Substitutions in a minibinder against a VOC domain-containing protein

The target is a VOC domain-containing protein from Acidobacteriota, possibly a single domain of a longer chain.

Target sequence: MQRLAPIPLILTSETRPGPRGFLLQSSYMFKGLEHTAIASPQPEQLARWYVDHLGFVINFAYDGNYFVKAANGSMLEIIPSDGKAAPQKMKDPGIRHLAISVDDFDRAHDRLKQLGVKFLTEPYNNQGNRLVFFADADGNILHLIHRDKPLP

The binder is a helical miniprotein of 73 residues, starting as: MNPEKMTREELMEMISNMFGFWLYFNMPDADEEDAERIIERVREEKSDEEIREIYKAVVEAMQNEGSVLELLQ

Structure prediction before any mutation:
């Protein structure tokens, strides 16, 4: 991998035409969220809910754990729990909701209605954003989001 | 949802949810106990027909960036 020391001369010496695999500007040691974990009393059932309702794919599974991957490459890991699912509130401690980006809010909302998703609100506008809150099979809070202007 | 087909309990649950989310976006420091008292006052004082009309008004306010708080007082 490319070194990040202050070595501009190394960068200039790599102008050979062959290698296109530029070494990354490793100014970011932490590359991002690789996945988020959700504990479920029925992990396979919850994983299939994400497949059936949001179009994720189960891309890896082992020992009763499931990864589900969205179209943009983001992942959830669904792991076993010995607890009961319970309704959640926006101010309960912990990870509160999953925001699901959509290009066409009305079509996505209509599709989820068709599939029988439990909505927690009607659709609404909030400062140029369209949202609707709903729950997965375990009662985890999600919302669709379409923004007129992407966040900076 | 069709408010004419919703029970009083379903209507109140949705009104409470929408009020909570509206407060989250518009008044995030609002006191939860005050919010709960407002919802309980509506539940105790309003008829089924009044609750149905409040539900419709709340939905419209959220779509048009109106005040849900003003509708529940």
């Amino acid at each position: 991998m490319q070194r990040l020391a202050p070595i501009p001369l190394i960068l200039t010496s790599e102008t050979r035409p062959g290698p296109r695999g530029f070494l990354l500007q490793s100014s970011y040691m932490f590359k991002g969220l690789e996945h988020t974990a959700i504990a479920s009393p029925q992990p396979e059932q919850l994983a299939r809910w994400y497949v059936d309702h949001l179009g994720f794919v189960i891309n890896f599974a082992y020992d009763g754990n499931y990864f589900v991957k969205a179209a943009n490459g983001s992942m959830l890991e669904i792991i076993p729990s010995d607890g009961k699912a319970a309704p959640q509130k926006m101010k309960d401690p912990g990870i509160r909701h999953l925001a699901i980006s959509v290009d066409d809010f009305d079509r996505a909302h209509d599709r989820l209605k068709q599939l029988g998703v439990k909505f927690l609100t009607e659709p609404y506008n909030n400062q140029g954003n369209r949202l609707v809150f709903f729950a997965d099979a375990d009662g985890n809070i999600l919302h669709l989001i379409h923004r007129d202007k992407p966040l900076p | 949802m069709n408010p004419e087909k919703m029970t009083r309990e379903e209507l109140m649950e949705m009104i409470s949810n929408m009020f909570g989310f509206w407060l989250y976006f518009n008044m995030p420091d609002a006191d939860e106990e005050d919010a709960e008292r407002i919802i309980e006052r509506v539940r105790e004082e309003k008829s089924d027909e009044e609750i149905r009309e409040i539900y419709k008004a709340v939905v419209e306010a959220m779509q048009n960036e109106g005040s849900v708080l003003e509708l529940l007082q």

The site on the target combines strand residues, including Y124, N125 and F133, with loop residues, including M90, K91 and L120 through P123. Nothing here is measured in a lab: every structure and outcome comes from computation. Each candidate alters the parent sequence, meaning the best binder so far.

Candidate 1. E to D at position 32, in helix 2, shortens a side chain that only grazes target K91. Predicted binding is about the same, and the parent sequence stays. D32 forms a salt bridge with K91, which apparently adds little.

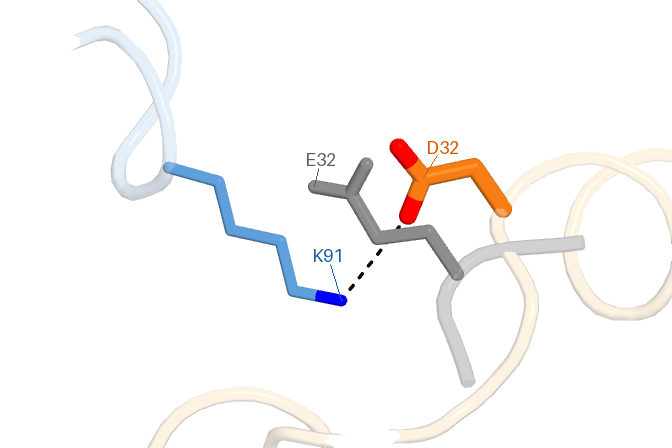
E to D at position 32 beside target K91, with the old side chain gray, the new one orange and the target blue. In every panel, a dashed line is a polar contact in that particular model; the text counts only contacts that most of the models share.

Candidate 2. V to I at position 59 accompanies E to H at position 65. Binder V59 rests against target E122, and E65 hydrogen-bonds to the backbone of target Q127. The predicted effect is negative. I59 keeps its contact and H65 lies against target N126 instead, while binder Q63 gains contacts with target P123 and Y124. Binder M62 loses its backbone hydrogen bond to target N125, a possible cost that cannot be assigned to either substitution.

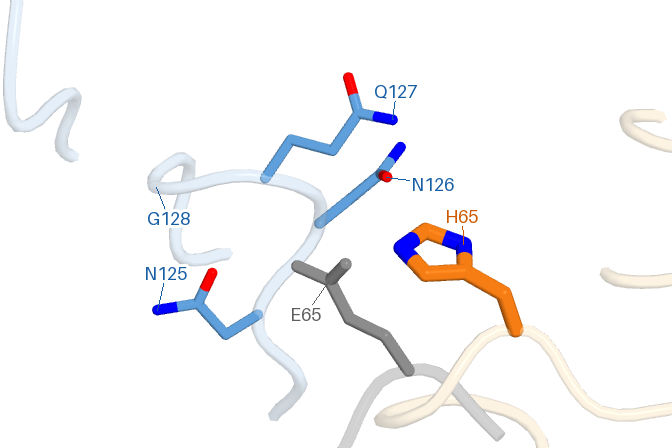
E to H at position 65, with target N125 through G128.

Candidate 3. F to D at position 21 and F to Y at position 25 alter helix 1. F21 contacts target M90, L120, T121 and F133, while F25 contacts target Y124 and F133. The result is a large predicted loss, with no reliable placement of the binder. Burying a charge in this largely nonpolar patch is a plausible cause, though the substitutions are not separated.

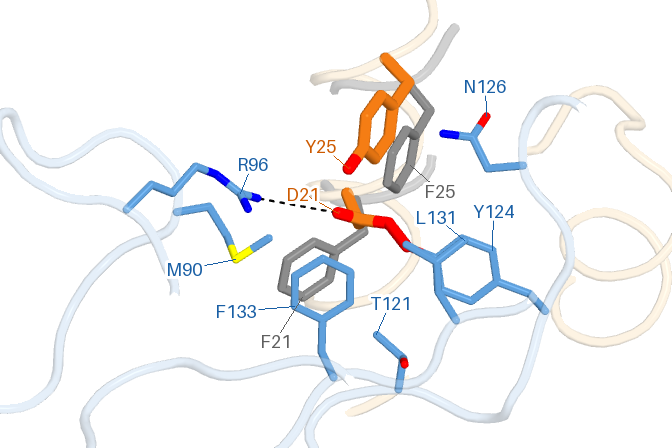
F to D at position 21 and F to Y at position 25, near target M90, Y124 and F133.

Candidate 4. E to K at position 70 reverses a charge in helix 4 that has no lasting contact with the target. The predicted effect is neutral, so the parent sequence stands. K70 finds no partner either, and binder F21 loses touch with target L120 at no evident cost.

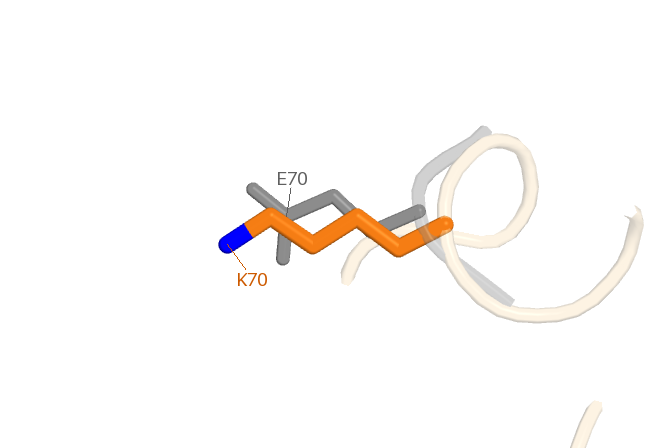
E to K at position 70, with no target residue close enough to draw.

Candidate 5. N to Y at position 17 replaces a helix 1 amide that hydrogen-bonds to the backbone of target L120. This is predicted to weaken binding greatly, and the bound arrangement becomes uncertain. The ring is probably too large to reproduce that close polar contact.

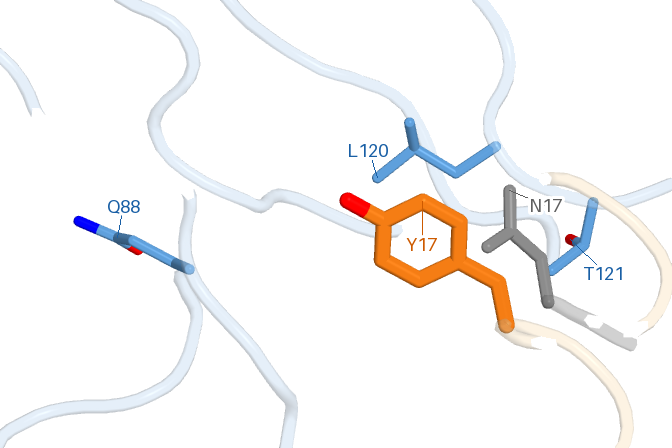
N to Y at position 17, with target Q88, L120 and T121.

Candidate 6. N to H at position 17 changes the same partner of the target L120 backbone. A predicted loss follows. H17 keeps the hydrogen bond and also leans against L120, so the contacts alone do not explain the decline.

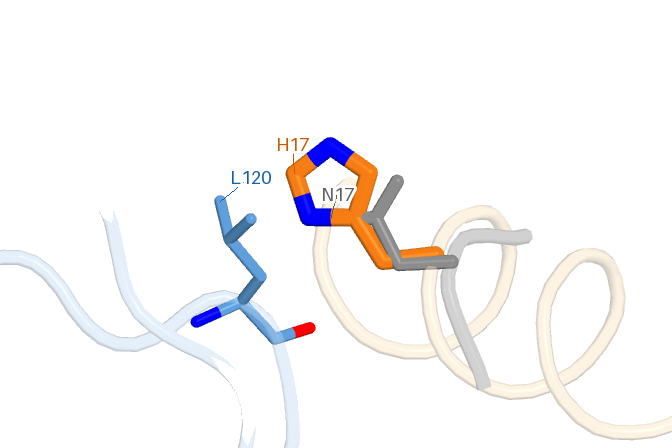
N to H at position 17, beside target L120.

Candidate 7. M to Q at position 62 changes a helix 3 residue that lies against target Y124 and pairs backbone to backbone with target N125. Binding is predicted to weaken. Q62 still touches Y124, but the backbone hydrogen bond disappears, perhaps because a polar amide seats less well against the ring.

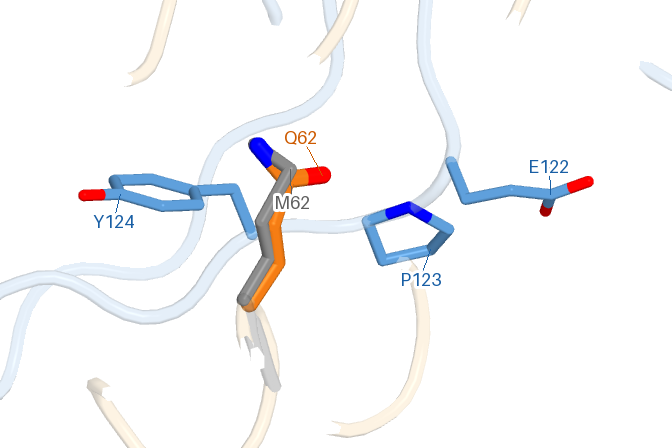
M to Q at position 62, with target E122, P123 and Y124.

Candidate 8. M to N at position 18 comes with F to P at position 21. M18 touches target T121 and E122, and F21 covers the patch around target M90 and F133. The predicted effect is strongly negative, leaving no dependable model of the complex. Both substitutions remove nonpolar bulk, and proline may also distort helix 1.

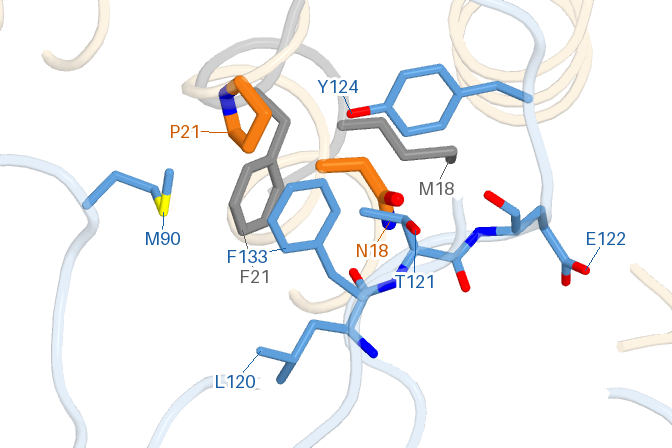
M to N at position 18 and F to P at position 21, laid onto the parent's pose near target M90, T121, E122 and F133.

Candidate 9. E to K at position 13 is paired with M to L at position 14, both in helix 1. E13 just brushes target K118, while M14 sits against target L120 and T121. The pair is predicted to weaken binding sharply, and no clear binding mode emerges. Repulsion from K118 or a poor fit of branched leucine could be responsible.

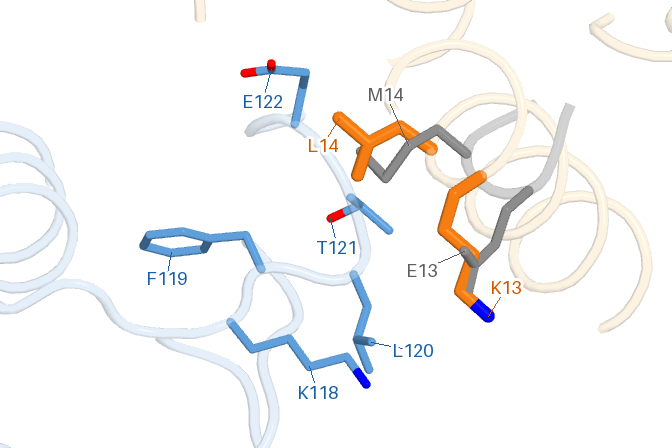
E to K at position 13 and M to L at position 14, with target K118 through E122.

Candidate 10. F to R at position 21 and M to Y at position 62 change the ring on target M90 and F133 and the methionine on target Y124. There is a large predicted loss, and the binder's position is unresolved. Arginine may suit the nonpolar patch poorly, but this pair alone cannot show which substitution matters.

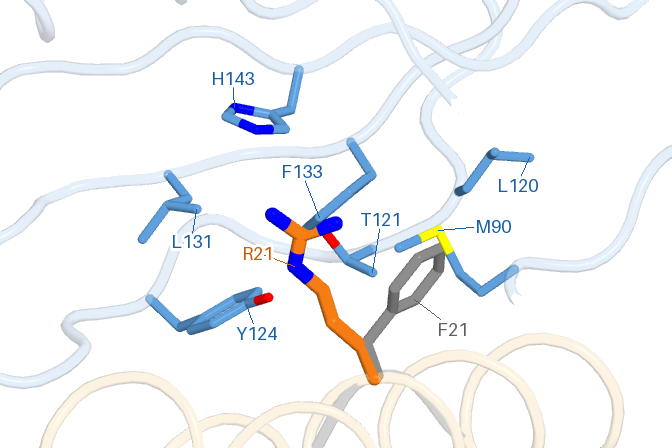
F to R at position 21, laid onto the parent's pose near target M90, L120, T121 and F133.

Candidate 11. N to L at position 17 swaps the amide bonded to the target L120 backbone for a similarly sized hydrocarbon. The predicted effect is strongly negative, without a trustworthy bound structure. Leucine's side chain cannot hydrogen-bond. Since histidine keeps the bond and costs less than leucine or tyrosine, that bond appears important.

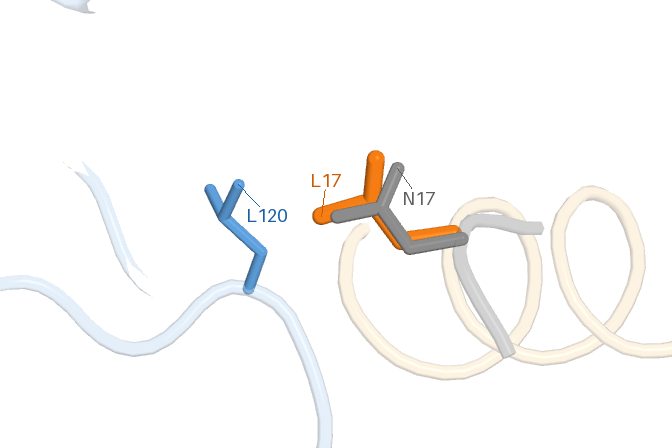
N to L at position 17, beside target L120.

Candidate 12. F to Q at position 21 joins Y to A at position 55. F21 occupies the patch around target M90 and F133, and Y55, in helix 3, hydrogen-bonds to target E122. Binding is predicted to weaken severely, with no settled orientation on the target. Losing either ring could explain this.

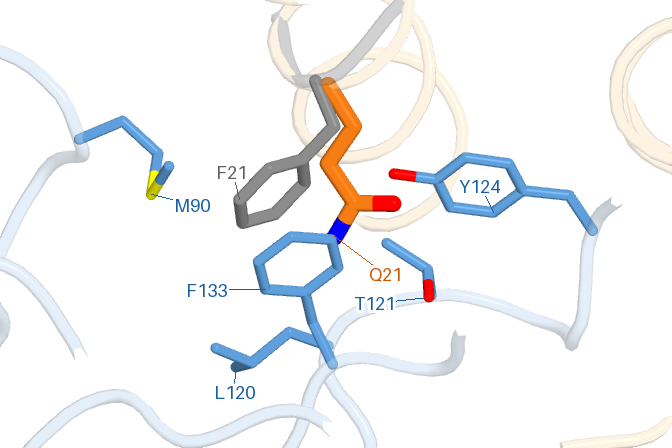
F to Q at position 21, laid onto the parent's pose near target M90, L120, T121 and F133.

Candidate 13. M to F at position 62 comes with Q to E at position 63. M62 touches target Y124, and both old residues make backbone hydrogen bonds to target N125. The pair brings a predicted gain and becomes the parent sequence. F62 keeps its backbone bond and spreads across target T121, E122, P123 and Y124, while E63 forms a salt bridge with target R130. Either addition could help, although binder F21 slips off target L120.

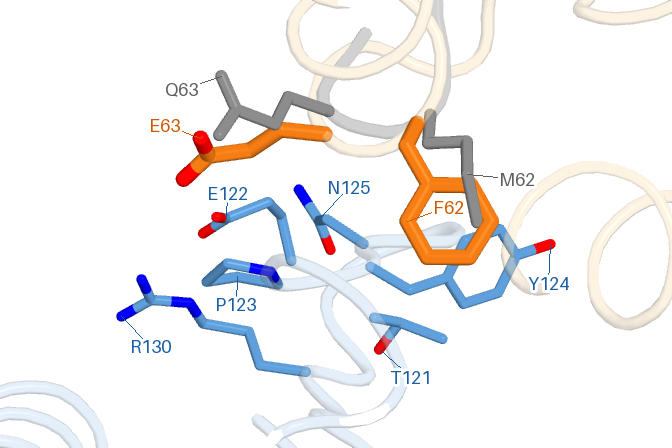
M to F at position 62 and Q to E at position 63, with target T121 through N125 and R130.

Candidate 14. F to D at position 25 is combined with E to D at position 32. F25 rests on target Y124 and F133, and E32 skims target K91. The predicted loss is large. D25 now touches target M1, and D32 forms a salt bridge with K91. Despite some new contacts elsewhere, binder N26 loses a hydrogen bond to target Y124, and binder F62 leaves target E122 and P123. Lost aromatic packing is a likely cause.

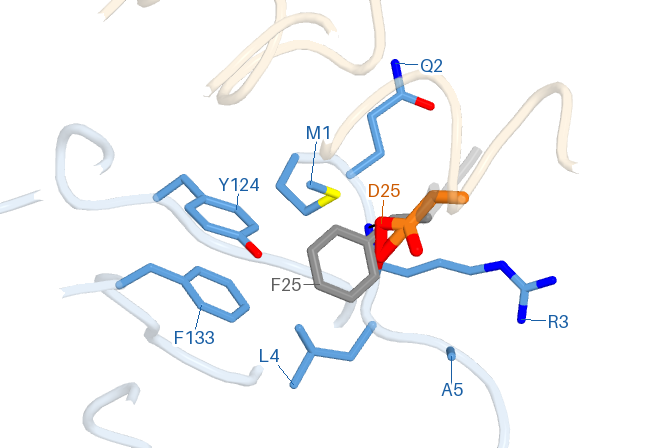
F to D at position 25, with target M1 through A5, Y124 and F133.

Candidate 15. E to D at position 32, where glutamate scarcely reaches target K91, is now made alone. Predicted binding hardly moves, and the substitution is not kept. The K91 salt bridge forms while the one between binder E63 and target R130 is lost. This points to position 25 as the problem in candidate 14.

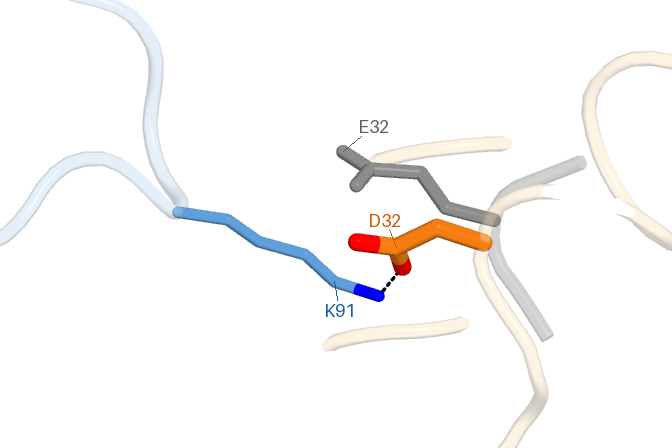
E to D at position 32, beside target K91.

Candidate 16. E to Q at position 63 restores the original residue, removing the charge paired with target R130. The predicted effect is neutral, and the parent sequence keeps E63. Q63 rests against target P123. The salt bridge therefore seems dispensable, leaving F62 as the likely source of the gain in candidate 13.

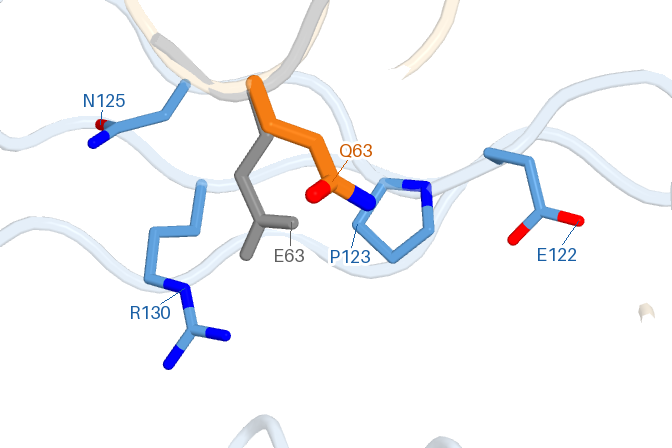
E to Q at position 63, with target E122, P123, N125 and R130.

Candidate 17. F to D at position 25, on its own, removes the ring lying on target Y124 and F133. It is predicted to weaken binding greatly. D25 hydrogen-bonds to Y124, but binder N26 loses its bond to that residue, and binder F62 loses both its contact with target P123 and its backbone bond to target N125. A polar contact apparently cannot replace the ring, which may also steady neighbouring interactions.

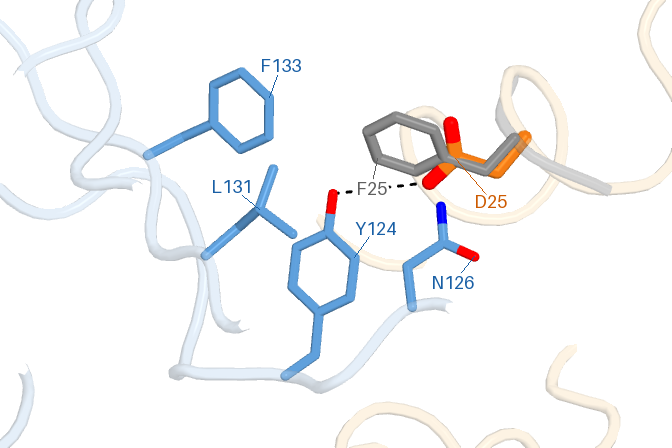
F to D at position 25, with target Y124, N126, L131 and F133.

Candidate 18. F to Y at position 62 adds a hydroxyl to the ring spanning target T121 through Y124. This is predicted to strengthen binding and is carried forward. Y62 keeps the same contacts, including the backbone bond to target N125. Binder F21 regains target L120, and binder E63 loses its salt bridge. With no new hydrogen bond from the hydroxyl, the contacts do not clearly explain the gain. The result does suggest that arginine drives the loss in candidate 10.

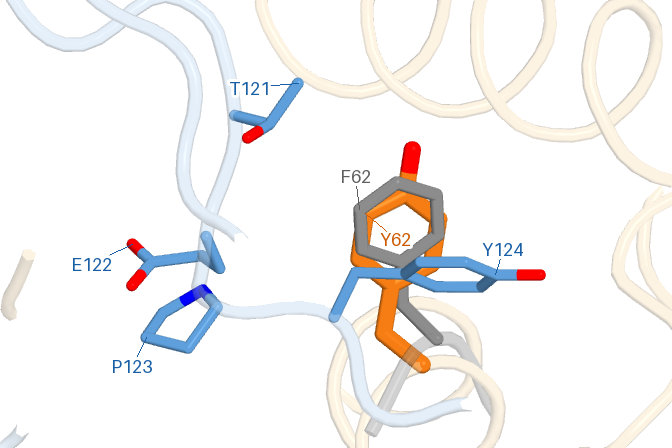
F to Y at position 62, with target T121 through Y124.

Candidate 18 is the best design overall, a large predicted gain over the start with a confidently modelled interface. It carries M to Y at position 62 and Q to E at position 63.

Final sequence: MNPEKMTREELMEMISNMFGFWLYFNMPDADEEDAERIIERVREEKSDEEIREIYKAVVEAYENEGSVLELLQ

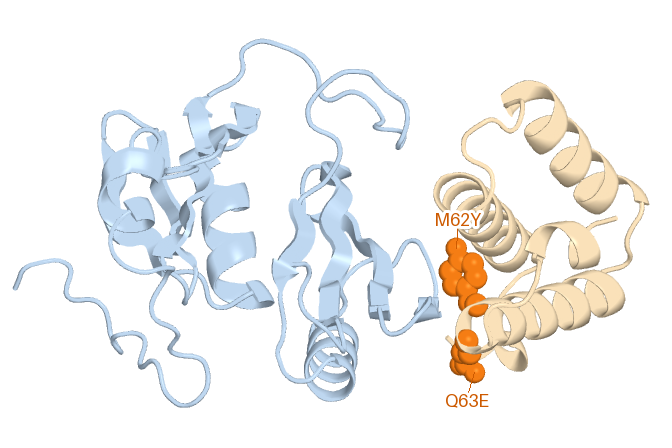
The final complex, with the target pale blue, the binder pale orange and side chains that differ from the start as orange spheres.

The predictions favor a binder whose helix 1 covers the target's nonpolar patch with rings: F21 on target M90, L120, T121 and F133, and F25 on target Y124, L131 and F133. The evidence is direct for F25, whereas F21 is only changed alongside other residues. Position 17 does best with asparagine, a compact partner for the target L120 backbone. In helix 3, position 62 favors an aromatic ring, tyrosine above phenylalanine, lying along target T121 through Y124 with its backbone bonded to target N125. Binder M14, M18 and Y55 support the interface around target T121 and E122, though their individual importance is untested.

The predictions disfavor trading the helix 1 rings for charged or polar side chains, placing a bulky or nonpolar residue at position 17, and using glutamine at position 62. Salt bridges to target K91 or R130 bring little predicted benefit compared with aromatic packing and hydrogen bonds to the target's backbone.